# Designing a minibinder for a DUF4352 domain

How does a small protein grip a surface rich in aspartate and glutamate? Carboxylates and exposed backbone groups are well served by water, so a binder that covers them must replace the hydrogen bonds it takes away. That is the problem at this site on a DUF4352 domain-containing protein from Streptomyces. Every structure and outcome here is computed, and none comes from a binding measurement.

Target sequence: MDTDEYGENPTVVTQLDVTVKSVEYVTPADIDTTNEPEHGQFARLTLTVKNVGRSPGDFSAYGMMKWESDDVAAQDASTLEELDGPDLNTTYKPGQAVTGSLVLDVGAKGGTVSYWGRITDSAPSLTIALPTS

Starting binder, 68 residues: LDLKKNISDGRVSFNILIHFKENVRKIIKEIKRELSDEGYRVVGVRIQRNYFFPGYLDVYGKARKKEQ

Each variant is compared with the parent, meaning the best design so far. Mutations always refer to the binder.

## The first helix and third strand

Problem: Binder V24, in the helix, rests on target Y62. Binder I47, in the strand, touches Y62 and T79 and pairs backbones with T79. Good or bad for predicted binding: V24W/I47N?

Solution: Bad, by a wide margin. The variant cannot be placed reliably on the target. Tryptophan may crowd Y62, or asparagine may be too polar beside it.

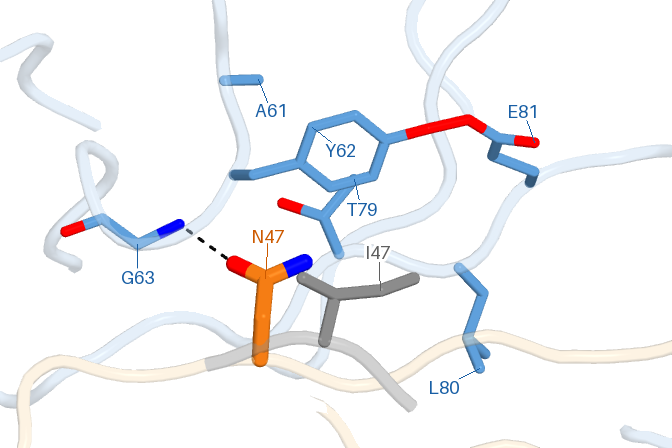
I47N near target Y62 and T79, with the old side chain gray, the new one orange and target residues blue. Dashes in these pictures mark polar contacts in a single prediction; the text counts only contacts that most of the models share.

Problem: Binder R25 hydrogen-bonds to the backbone of target E82, L83, G85 and P86 and forms a salt bridge with D87. Binder R49 touches target G63 and I119. Would R25Y/R49E be a predicted gain or loss?

Solution: A large loss, with no dependable binding geometry. Trading positive charges for a ring and a carboxylate probably suits this acidic surface poorly.

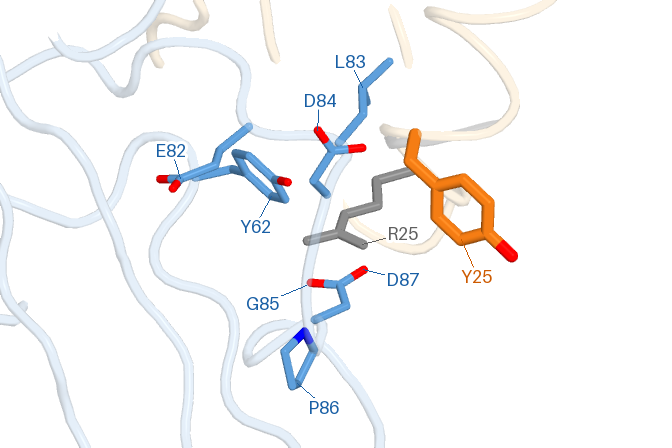
R25Y overlaid on the parent's pose, near target E82 through D87.

Problem: Binder R49 lies against target G63 and I119. How would predicted binding shift with R49M alone?

Solution: It would probably not shift, and the parent stays. Methionine keeps the G63 contact, suggesting that the charge here matters little.

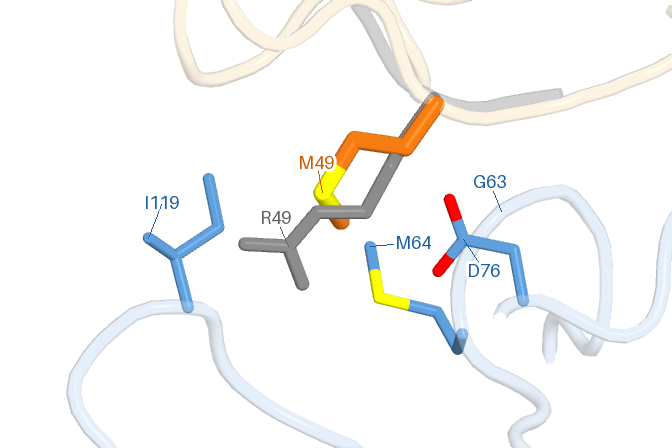
R49M with target G63, M64, D76 and I119.

Problem: Binder R25 engages the target's E82–D87 loop, and binder K32 leans on target L83. After R25I/K32I, is the binder predicted to attach better?

Solution: No, far less well, and its placement becomes uncertain. Isoleucine could suit a leucine neighbour, but it cannot supply arginine's side-chain hydrogen bonds.

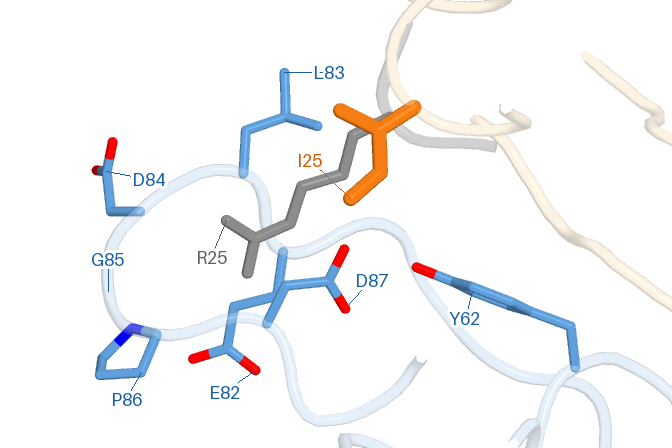
R25I overlaid on the parent's pose, beside target L83, G85 and D87.

Problem: Binder R46 forms a salt bridge with target D105, hydrogen-bonds to S78 and the E36 backbone, and touches E38 and L80. Binder R25 holds the acidic loop. Is R25F/R46W likely to strengthen binding?

Solution: No, it probably weakens it greatly. No convincing complex emerges. Both arginines' salt bridges are removed together, so neither mutation can be blamed alone.

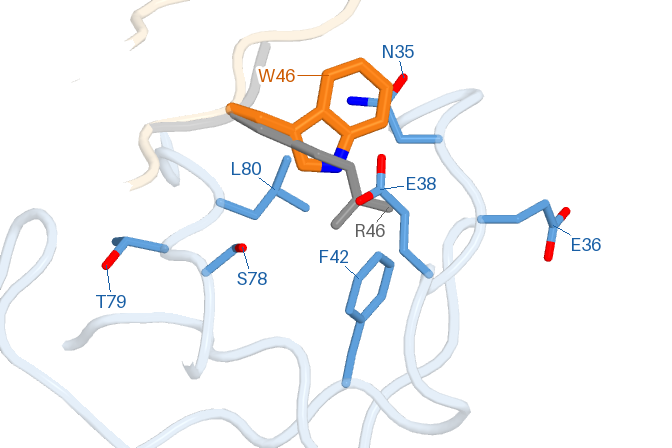
R46W among target E36, E38, F42 and L80.

## The strand and the loop before it

Problem: Binder V43 touches target T34 and pairs backbones with it, while binder I47 contacts target Y62 and T79. True or false: V43S/I47D would boost predicted affinity.

Solution: False; it goes down. The binder shifts, S43 only grazes target N35 and E36, and D47 bonds to the target's G63 backbone and touches L80. Backbone pairing with target T34, T79 and E81 disappears, which probably explains the loss.

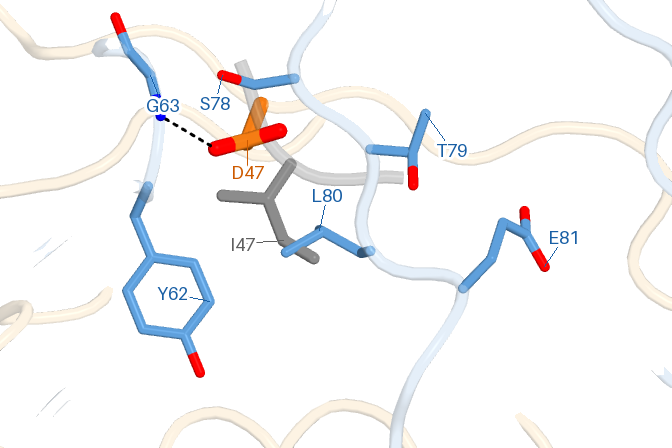
I47D with target Y62, G63, T79 and L80.

Problem: Binder V45 pairs its backbone with target E81. Good or bad for predicted binding: V45H?

Solution: Neither good nor bad, so valine stays. H45 touches target E81 and hydrogen-bonds to its backbone and to N35, while binder R49 leaves target G63. New contacts need not add up to a gain.

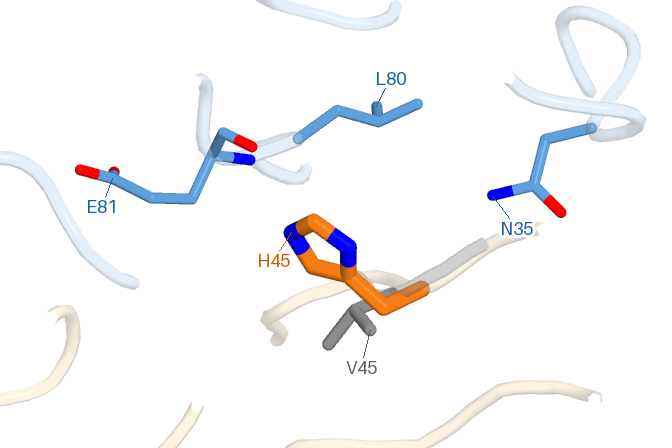
V45H with target N35, L80 and E81.

## The helix at the acidic loop

Problem: Binder R25 donates hydrogen bonds to the target loop's backbone and offsets the charge of D87. Would R25D be a predicted gain or loss?

Solution: A large loss, leaving no trustworthy pose. This mutation comes alone, so position 25 is responsible. Aspartate is short, offers carbonyl oxygens no side-chain donor and probably repels target D87.

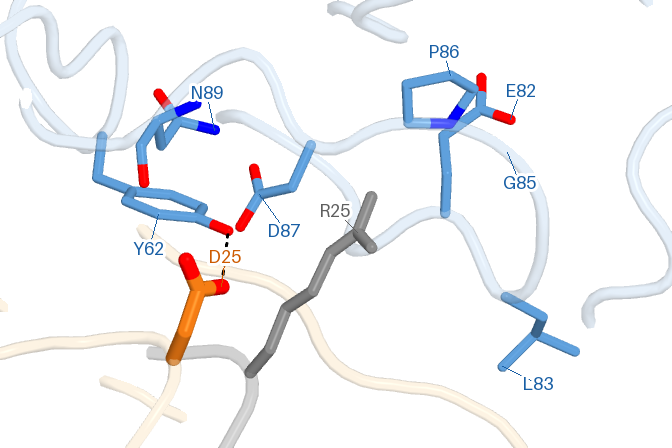
R25D near target E82, G85, P86 and D87.

Problem: Binder R25 bonds along the target's E82–D87 loop, and binder R49 touches target G63 and I119. How would predicted binding shift with R25K/R49F?

Solution: It would likely weaken. K25 touches target D87 but bonds only to the G85 backbone. F49 pairs backbones with target G63 and touches M64, while binder F20 and L57 lose contacts. Lysine may be unable to reproduce the spread of bonds from arginine's flat guanidinium group.

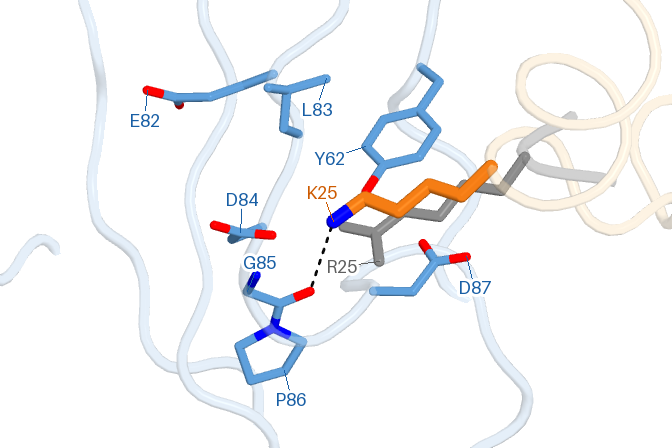
R25K beside target G85, P86 and D87.

Problem: Binder R25 reaches into the acidic loop, and binder I47 sits against target Y62 and T79. After R25H/I47Y, is the binder predicted to attach better?

Solution: No, much less well, and no position on the target is credible. Histidine is shorter than arginine and mostly uncharged, and tyrosine may be too bulky at 47.

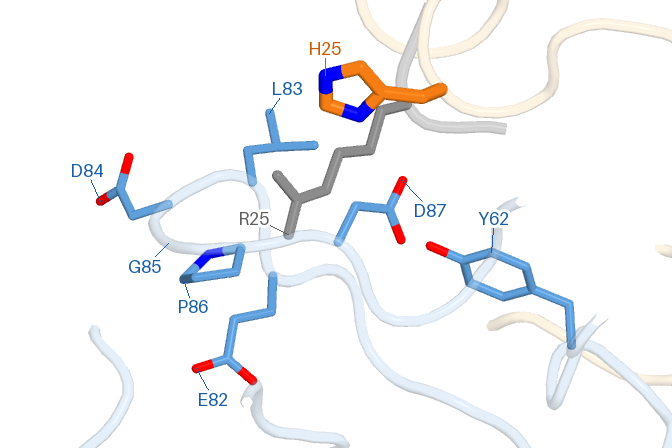
R25H overlaid on the parent's pose, near target L83, P86 and D87.

## Along the strand edge

Problem: Binder Q48 rests against target S78. Is Q48M likely to strengthen binding?

Solution: Yes, likely, and this variant becomes the parent. M48 still touches target S78, and binder R46 now lies against that serine too. The contacts change too little to establish a reason.

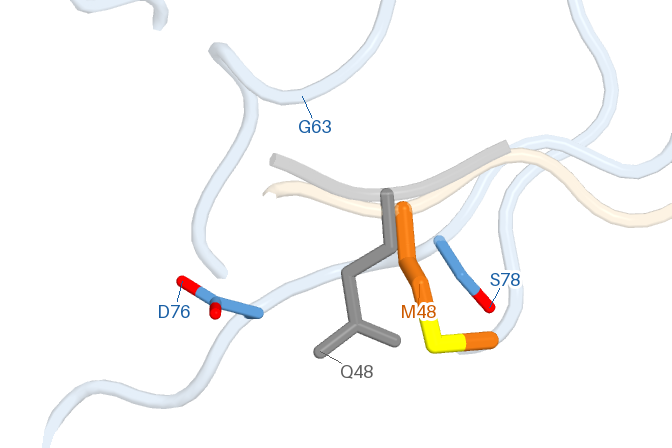
Q48M with target G63, D76 and S78.

Problem: In this parent, binder K32 only brushes target L83. Binder V43 touches target T34 and hydrogen-bonds through its backbone to T33 and T34. True or false: K32N/V43K would boost predicted affinity.

Solution: True, it goes up, and both mutations carry forward. Binder N32 remains peripheral, while K43 keeps the T34 pairing and adds a salt bridge to target D32. That charge pair is a plausible cause, though neither mutation is tested alone.

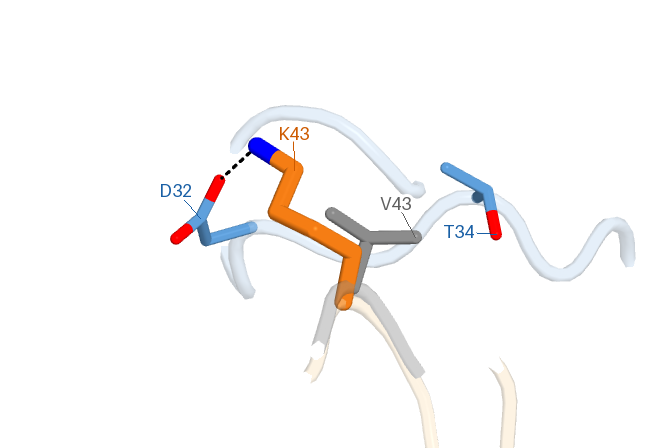
V43K with target D32 and T34.

Problem: Binder R46 now forms salt bridges with target E38 and D105 and contacts E36, S78 and L80. Binder I47 touches target Y62 and E81 and pairs with T79. Good or bad for predicted binding: R46K/I47L?

Solution: Bad. K46 keeps target E38 and S78 but loses E36, L80 and D105. L47 keeps target Y62 and T79 but loses E81. Even these conservative swaps seem to fill the site less completely.

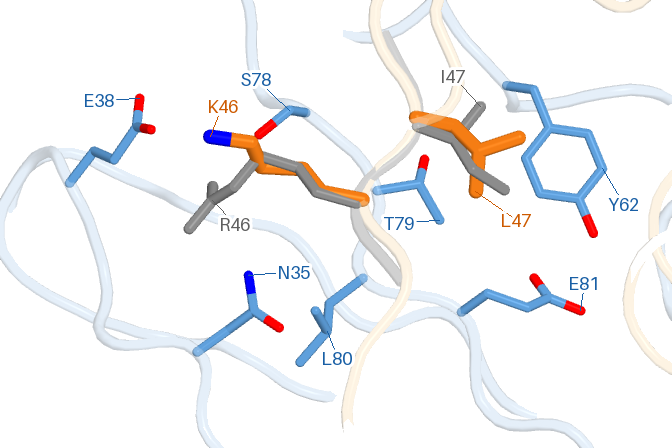
R46K/I47L with target E38, Y62, S78 and T79.

Problem: Binder R46 links target E38 and D105, while binder K62, in the fourth strand, just skims target T34 and N35. Would R46Y/K62R be a predicted gain or loss?

Solution: Neither one, and the parent stays. R62 remains marginal. Y46 lies against target E38, S78 and D105 and hydrogen-bonds to D105, suggesting that a ring can stand in for the charge.

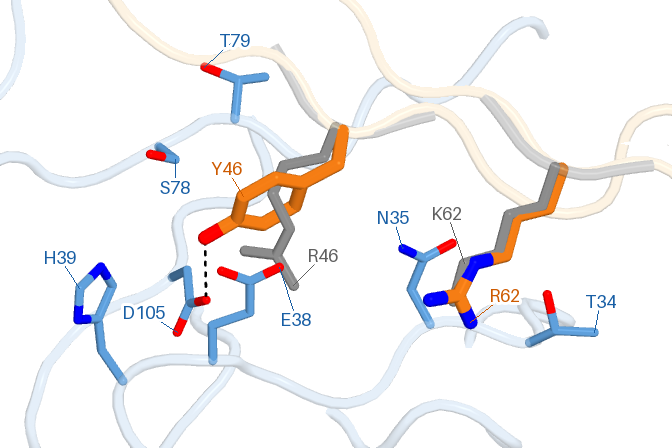
R46Y/K62R with target T34, N35, E38 and D105.

## The acidic loop and the patch around target L80

Problem: Binder N23 is barely within reach of target D87. Binder R25 now forms a salt bridge with target E81, bonds to the E82 and G85 backbone, and touches L83 and D87. How would predicted binding shift with N23Q/R25K?

Solution: It would likely weaken sharply. Q23 finds no lasting partner. K25 forms a salt bridge with target D87 but makes no backbone bonds, and binder K43 loses its bridge to target D32. Positive charge alone again seems insufficient at 25.

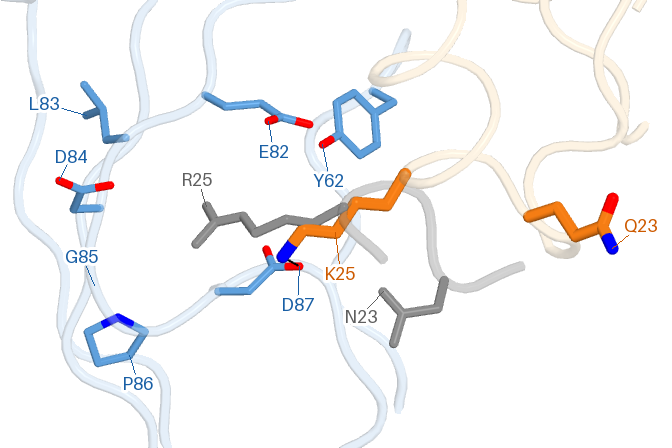
N23Q/R25K near target E82, G85 and D87.

Problem: Binder R25 bridges to target E81, and binder R46 to target E38 and D105. After R25L/R46H, is the binder predicted to attach better?

Solution: No, far less well. L25 merely touches target E81 and D87, and H46 settles against target N35, F42 and L80. These contacts apparently cannot repay the lost salt bridges and hydrogen bonds.

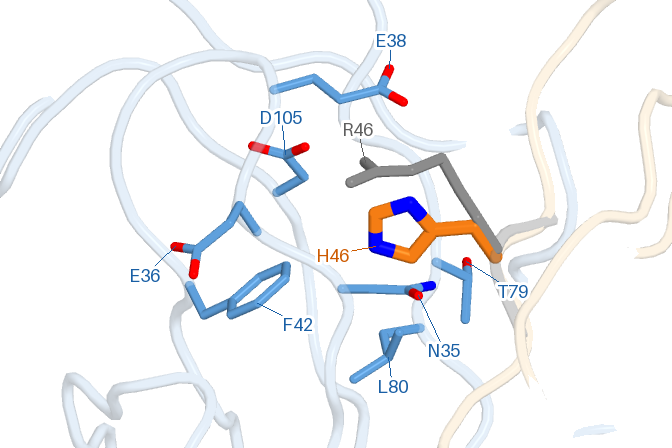
R46H with target N35, F42 and L80.

Problem: Binder R46 touches target L80 amid its polar partners, and binder M48 now only grazes target G63 and S78. Is R46F/M48Q likely to strengthen binding?

Solution: Yes, likely, making this the new parent. F46 nestles against target N35, E38, F42, L80 and D105, and the restored Q48 hydrogen-bonds to target S78. Binder R41 gains a bond to target D32 as K43 loses its bridge there. Covering the nonpolar F42 and L80 with a fully nonpolar ring may drive the gain, but no variant isolates R46F.

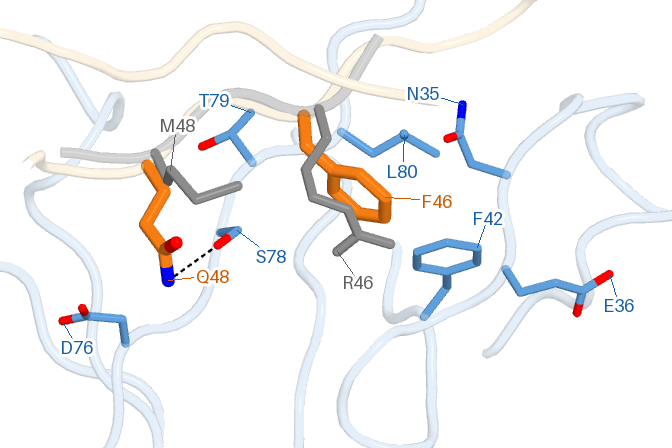
R46F/M48Q with target N35, F42, S78 and L80.

Problem: Binder V45 still pairs backbones with target E81. True or false: V45K would boost predicted affinity.

Solution: False; it falls steeply, and valine stays. K45 keeps the backbone bond and gains no salt bridge. The contacts do not explain the drop.

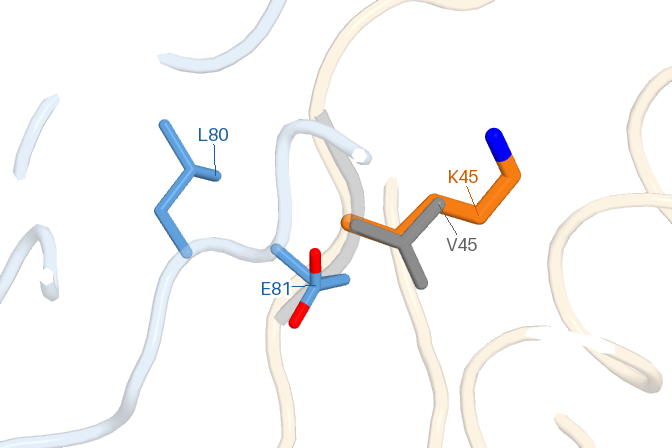
V45K beside target L80 and E81.

## What the target wants

The best design carries K32N/V43K/R46F, with position 48 back at glutamine. It is predicted to bind far better than the start, through a confidently modelled interface.

Final sequence: LDLKKNISDGRVSFNILIHFKENVRKIIKEINRELSDEGYRVKGVFIQRNYFFPGYLDVYGKARKKEQ

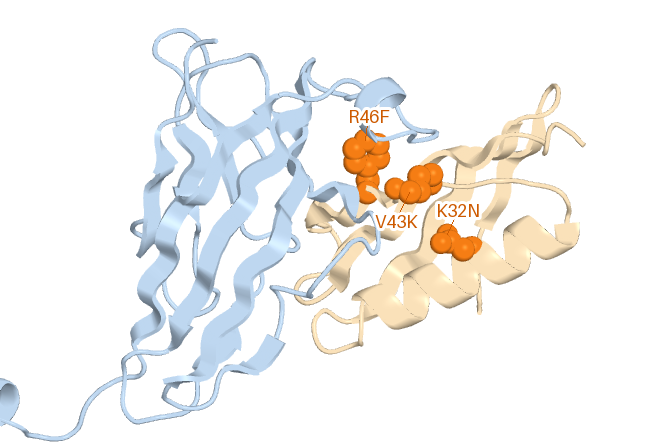
The final complex, with the target pale blue, the binder pale orange and side chains that differ from the start as orange spheres.

The predictions favor arginine at binder position 25, where it can offer both charge and hydrogen bonds to the target's E81–D87 stretch. Every variant replacing it fares worse, even with lysine, although only aspartate is tested alone.

They also favor a strand whose backbone pairs with target T79 and E81, through binder I47 and V45. Compact hydrophobic side chains at binder 24 and 47 cover target Y62. Binder 46 suits phenylalanine against target F42 and L80, with arginine and tyrosine workable, and lysine at binder 43 suits the acidic surroundings of target D32 and E82. Binder 48 accepts glutamine or methionine, and 49 does not need its charge.

The changes to avoid are losing R25, disturbing the backbone pairing and putting lysine at 45. Polar or bulky replacements for I47 also look risky, though each comes with a second mutation. Even on this acidic target, the predictions reward positive charge only in particular places.